# Mutating a nanobody against a SnoaL-like domain

The target is a SnoaL-like domain-containing protein.

Target sequence: MTMTMPGPIAKYFAADRTGGEAFADCFAETAIVRDEGQVHEGRAAILRWKSGASAKYSYTSEPFAIEQDGEKTIVLSHLTGNFPGSPIDLRYAFTLEGDRIARLEIGS

Starting nanobody, numbered sequentially along the chain: QLQLVESGGGLVQAGGSMRLSCAASRNVDSMLVGWHRQAPGKQRELVAKIYEDKIYYADSVKGRFTISRDNTKNTVYLQMNSLKVEDTAVYYCAALGVISMKAYWGQGTQVTVSS

Predicted structure:
């Protein structure tokens, strides 16, 4: 069963494990990511944040639900891999700006 | 940078209880935090994990172990009751940033259950 996602969000999940320029390209130049209670602003900071961990674990992310909540696009995804505490379901809250991600937050 | 320090391990008789603490150097509320253990000659295994309001226990410890946290102290606990010799292991605390996929591990604390 294939779920339709906005282009930048599909790109995010396609590039998530590998990181690098493809991962950074899905974000707006001034995008914000909140992770671990910290804020990363701009593509360069987001890339540095992602690069610090991405090579260590092999995992898959399988989006299984999507909904609109005001201006946010909410995606639920099932992650499985060799990371500590696998498996886990995550809730991603994306705010889009054109064909780019402007904000990404994780909430319960 | 996140540091995790486990404490509370030691020697205990079978049937006894022990509480482990994992003190984090900063807030871990948004992270996947768990306890893992490694017995001699065995692979490290997940014992319990907590992410937001969701908790998981390995079948071998269900009903005997309880994971909890105190966000005001940046500390995660593992209450271990009805201990068995088979629970003897080094217990490790781990925290995972769920977007970055960066994991932080403590040094471990030894739990030894004698018959």

All structures and binding outcomes here are computed predictions, and none has been measured.

## 1. S30Q and A103I

The binder's S30, in CDR1, hydrogen-bonds to the backbone of target G37, while A103, in CDR3, rests against target Y57 and P84. Assuming the binder acquires both mutations, the complex is predicted to be less stable, so the starting sequence remains the working design.

Q30 only grazes the target, I103 keeps alanine's partners, and binder S100 loses its backbone hydrogen bond to target D35. Either larger side chain could be responsible.

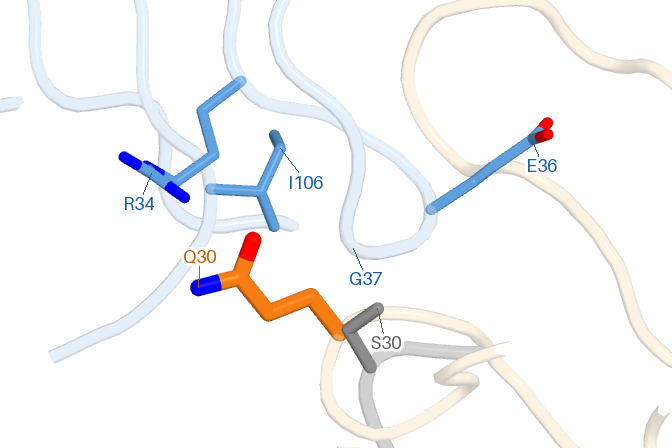
S30Q near target R34, E36, G37 and I106, with the old side chain gray, the new one orange and target residues blue. Only one of the repeated predictions is pictured each time, with dashes for its possible hydrogen bonds; only those that persist from model to model count as bonds in the text.

## 2. L96Q

L96 in CDR3 lies against target F83. After L96Q, the predicted affinity is much lower.

The mutant has no reliable pose from which to read contacts. A polar amide is probably a poor substitute for leucine beside a phenyl ring, since burying it means shedding water with little in return.

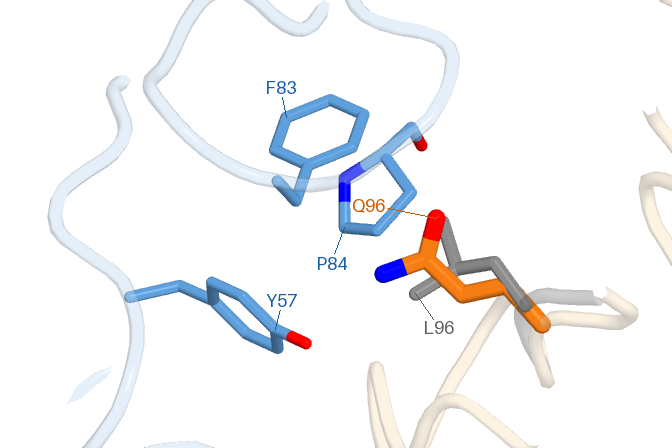
L96Q beside target Y57, F83 and P84.

## 3. G97H

G97 in CDR3 just brushes target D35 and E36. The G97H mutant is expected to bind less avidly than the working design.

Histidine packs against target D35, but binder R26, S30 and M31 lose contacts with target E36 and G37. The bulky ring may push CDR1 away from that loop.

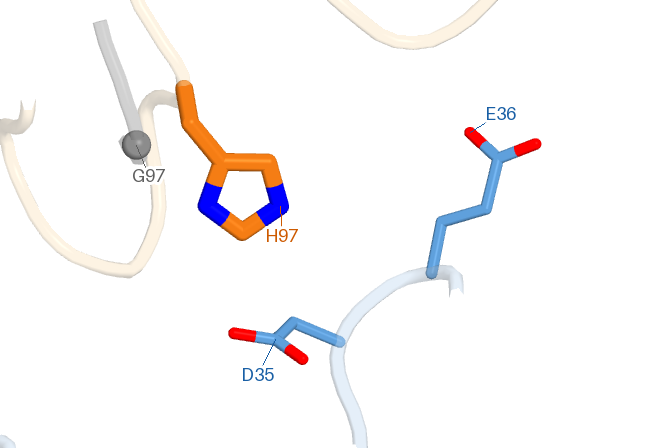
G97H beside target D35 and E36.

## 4. V98D

V98 in CDR3 sits against L90 and I106 on the target's strands. Relative to the working design, V98D is predicted to be highly detrimental to binding.

No dependable pose emerges. Aspartate is close to valine in size, so the likely problem is placing a charge against two hydrocarbon side chains.

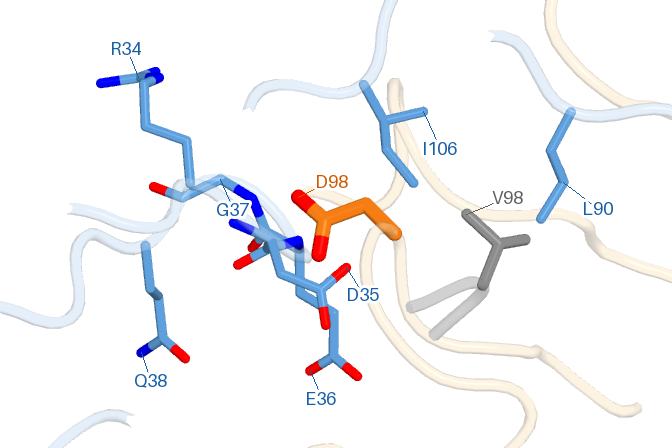
V98D laid onto the working design's pose, near target D35, E36, L90 and I106.

## 5. L32G and G97N

L32 in CDR1 covers target G85 and I88, and binder G97 skims target D35 and E36. With both mutations applied, modelled binding is reduced.

N97 hydrogen-bonds to both acidic residues, but G32 makes no lasting contact, and CDR1 loses its bonds to the target backbone. Removing leucine's hydrophobic surface may outweigh the new bonds, though asparagine could also be too large here.

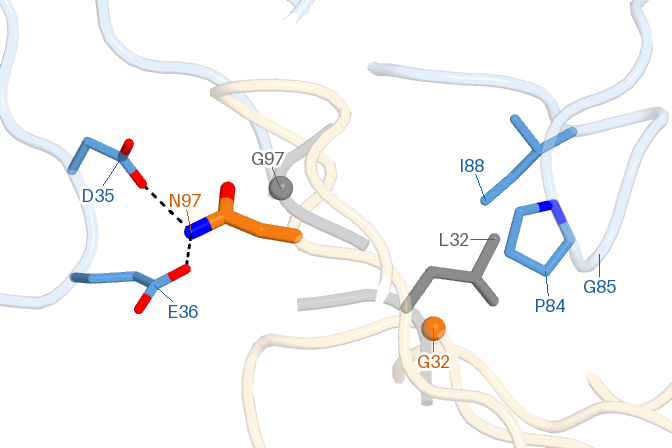
G97N and L32G with target D35, E36, G85 and I88.

## 6. K49M

K49 in CDR2 hydrogen-bonds to the backbone of target G85 and P87. Binding-wise, the K49M mutant is predicted to be essentially unchanged, and it is not carried forward.

The pose shifts: M49 packs against target P84 and binder L32 reaches target F83, while binder R26 loses its salt bridge to target E36. New nonpolar packing seems to offset the lost polar bonds.

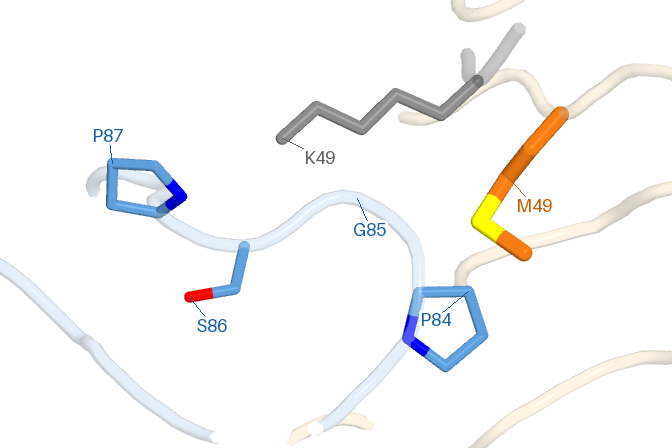
K49M beside the target loop from P84 to P87.

## 7. Y51N and G97A

Y51 in CDR2 leans on target I88 and L90, while binder G97 lies at the edge of target D35 and E36. Assuming the binder takes both mutations, the complex is expected to be less stable.

N51 hydrogen-bonds to target S108, A97 adds no contact, and binder V98 leaves target I106. The new bonds probably cannot replace the ring's packing, although alanine may share the blame.

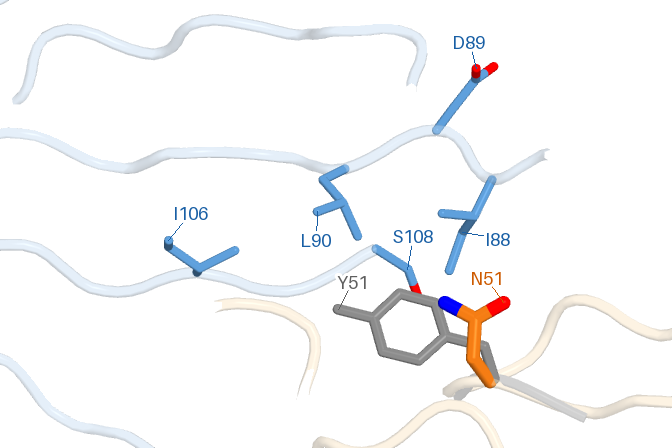
Y51N near target I88, L90, I106 and S108.

## 8. S30P and L32R

In CDR1, S30 bonds to the backbone of target G37, and L32 contacts target G85 and I88. After these mutations, the computed affinity is far lower.

The binder cannot be placed with confidence. Proline may distort the loop, arginine may put charge against a nonpolar surface, or both.

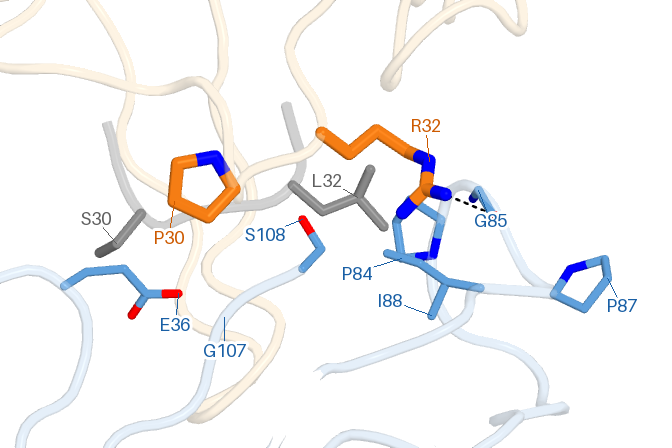
L32R and S30P with target E36, G85 and I88.

## 9. E52K and Y104L

E52 in CDR2 touches target G107 and bonds to the backbone of target S108, while Y104 in CDR3 hardly reaches target E36. The double mutant is predicted to bind about as well as the working design, which stays as it is.

K52 makes only glancing contact and L104 nothing steady, but binder K102 gains a hydrogen bond to the backbone of target W49. Tolerance of a charge reversal suggests that position 52 is peripheral.

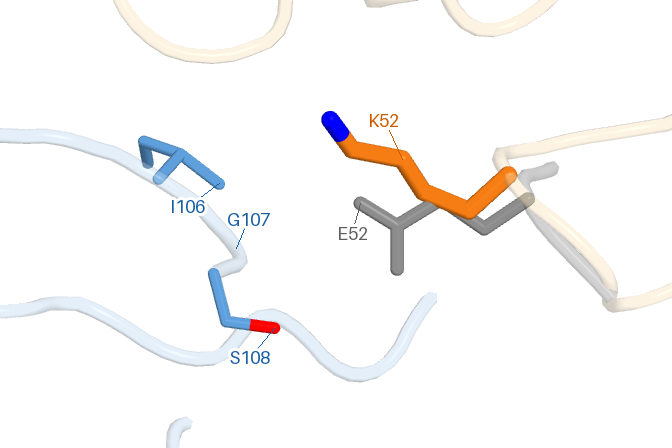
E52K beside target I106, G107 and S108.

## 10. I99M

I99 in CDR3 nestles among target D35, W49, L104 and I106, with a backbone hydrogen bond to target K50. I99M is predicted to benefit binding, and the mutant becomes the working design.

Methionine loses that bond but keeps the packing and also reaches target V33. Its longer, unbranched chain probably fits this largely hydrophobic pocket better. Meanwhile, CDR2 gains contacts with target G107 and S108 as CDR1 loses some with target E36 and G37.

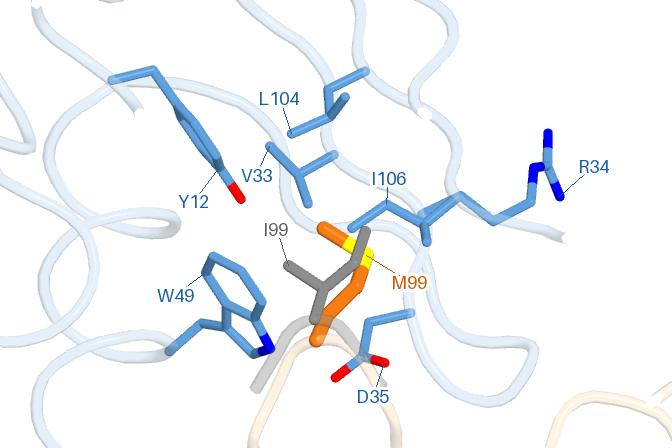
I99M among target V33, D35, W49, L104 and I106.

## 11. A103Q

Binder A103 sets its methyl group against target Y57 and P84. With A103Q applied, predicted binding is sharply reduced.

Glutamine keeps both partners and adds a hydrogen bond to target Y57, while binder Y51 loses target G107 and S108. These contacts do not explain so large a drop, though crowding is one possibility.

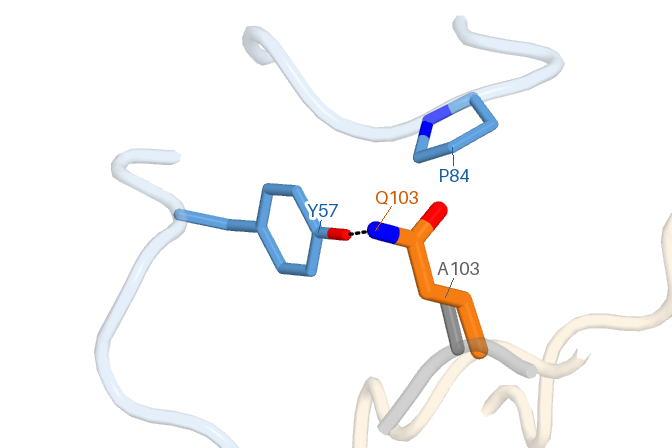
A103Q beside target Y57 and P84.

## 12. K49Q and L96I

Binder K49 bonds to the backbone of target G85 and P87, and binder L96 now contacts target F83 and P84. Binding-wise, this mutant is predicted to be impaired.

In a shifted pose, Q49 bonds to the backbone of target P84, and I96 trades target F83 for Y57. Glutamine's shorter reach or isoleucine's different branching could spoil the fit around this loop.

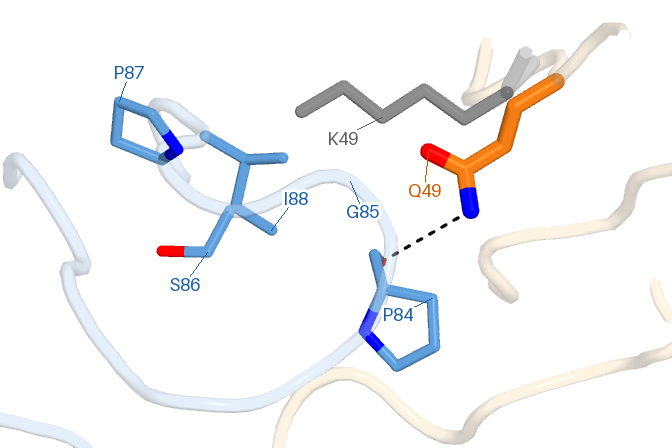
K49Q beside the target stretch from P84 to I88.

## 13. R26K and S100G

R26 in CDR1 has no persistent contact at this stage, and S100 in CDR3 shares a backbone-to-backbone hydrogen bond with target S54. Assuming the binder acquires both mutations, the modelled complex will be much less stable.

There is no trustworthy pose to inspect. Glycine may make CDR3 too flexible, but its effect cannot be separated from that of R26K.

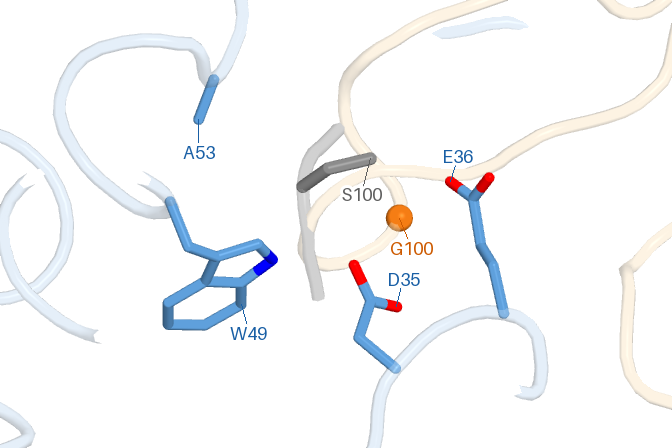
S100G laid onto the working design's pose, near target D35, E36, W49 and A53.

## 14. L96W and S100Y

In CDR3, L96 rests on target F83 and P84, and S100 pairs with the backbone of target S54. After both mutations, the expected affinity is far lower.

The binding geometry is uncertain. Two large aromatic side chains may simply not fit where CDR3 approaches the target closely.

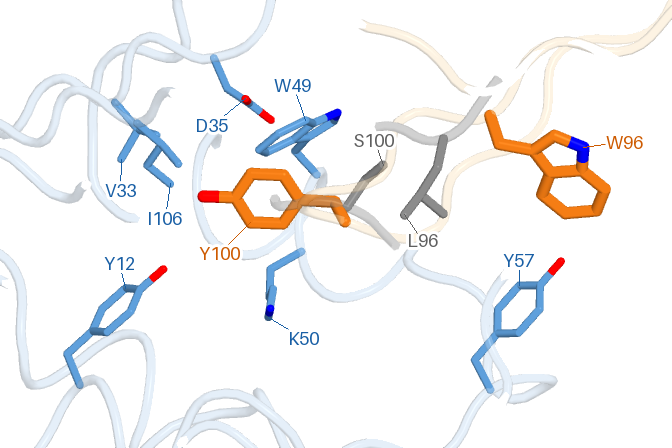
S100Y and L96W with target V33, D35, W49 and Y57.

## 15. K54S and G97S

K54 in CDR2 only grazes target S108, and binder G97 currently has no steady partner. The double mutant is predicted to bind more avidly than the working design and replaces it.

S97 hydrogen-bonds to target D35 and packs against target E36, while binder S54 makes no regular contact. Binder S100 also gains packing with target W49. Serine plausibly supplies a hydrogen-bond donor without the bulk of histidine or asparagine, although K54S may contribute too.

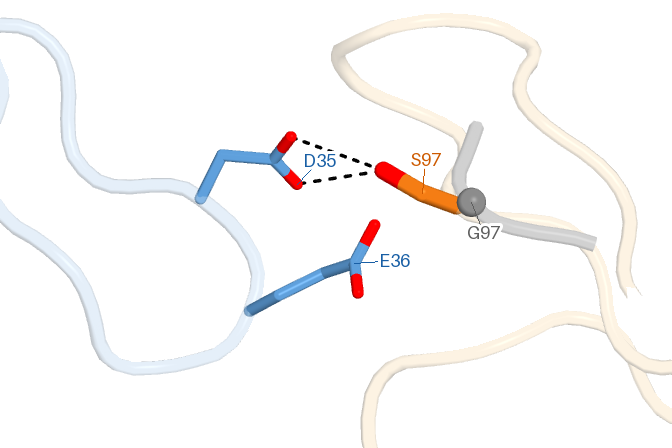
G97S beside target D35 and E36.

## 16. L32I and L96D

Binder L32 contacts target G85 and I88, and binder L96 contacts target F83 and P84. Relative to the working design, the pair is predicted to be severely detrimental to binding.

No convincing pose is found. L32I is conservative, so suspicion falls on the aspartate, especially as L96Q alone fares so poorly.

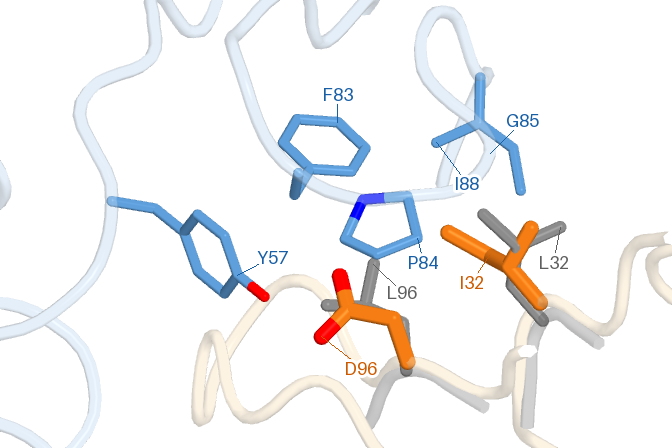
L32I and L96D with target F83, P84, G85 and I88.

## 17. K49Y and Y104H

Binder K49 still bonds to the backbone of target G85 and P87, and binder Y104 now packs against and hydrogen-bonds to target E36. With both mutations applied, computed binding is reduced.

Y49 touches target G85 without lysine's hydrogen bonds, and H104 keeps its bond but loses the packing. Binder L32 and Y51 also part from target I88 and L90, respectively. Any of these losses could matter.

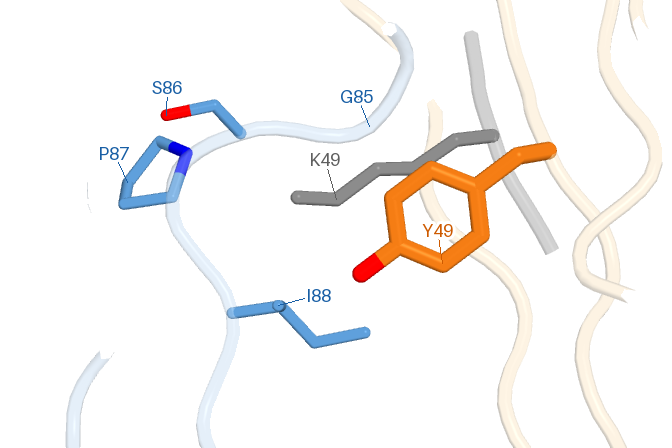
K49Y beside the target stretch from G85 to I88.

## 18. Y51F and A103S

Binder Y51 lies against target I88 and L90, and binder A103 against target Y57 and P84. Binding-wise, the mutant is predicted to be improved, and both mutations are kept.

F51 retains target L90 and exchanges target I88 for G107 and S108. S103 preserves alanine's packing and hydrogen-bonds to target Y57. Glutamine makes that bond too, so serine's small size may be what suits the site, but neither mutation is tested alone.

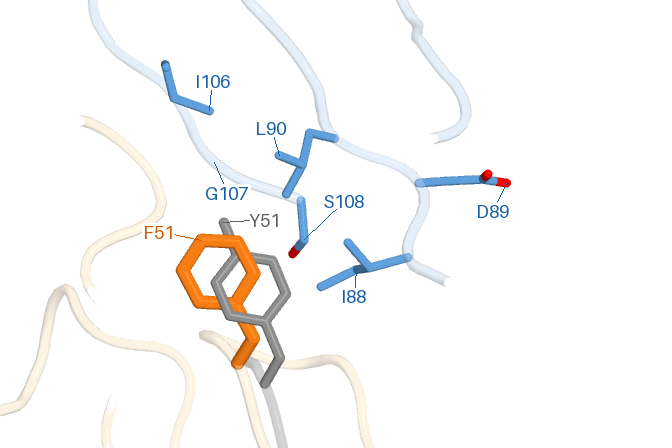
Y51F near target I88, L90, G107 and S108.

## The final design and what the target wants

The best design carries Y51F, K54S, G97S, I99M and A103S. It is predicted to bind far better than the starting nanobody, with a confidently modelled interface.

Final sequence: QLQLVESGGGLVQAGGSMRLSCAASRNVDSMLVGWHRQAPGKQRELVAKIFEDSIYYADSVKGRFTISRDNTKNTVYLQMNSLKVEDTAVYYCAALSVMSMKSYWGQGTQVTVSS

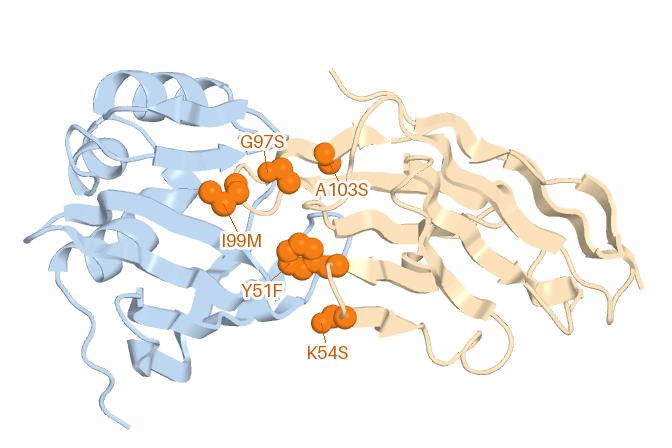
The whole final complex, with the target pale blue, the binder pale orange and side chains that differ from the start as orange spheres.

The predictions favor a hydrophobic core in CDR3: leucine at 96 against target F83 and P84, valine at 98 against target L90 and I106, and methionine at 99 among target W49, L104 and I106. Around it they favor small polar side chains, with serines at 97 and 100 bonding to target D35 and serine at 103 to target Y57, though that evidence comes from paired mutations.

Outside CDR3, the favored design has leucine at 32 against target I88, an aromatic ring at 51 against target L90, and lysine at 49 along the target's backbone, where methionine is also tolerated.

The predictions argue against polar or charged residues at 96, charge at 98, and bulk at 97 or 103. They also suggest that a new hydrogen bond rarely pays if it costs hydrophobic packing or needs a large side chain in a tight space.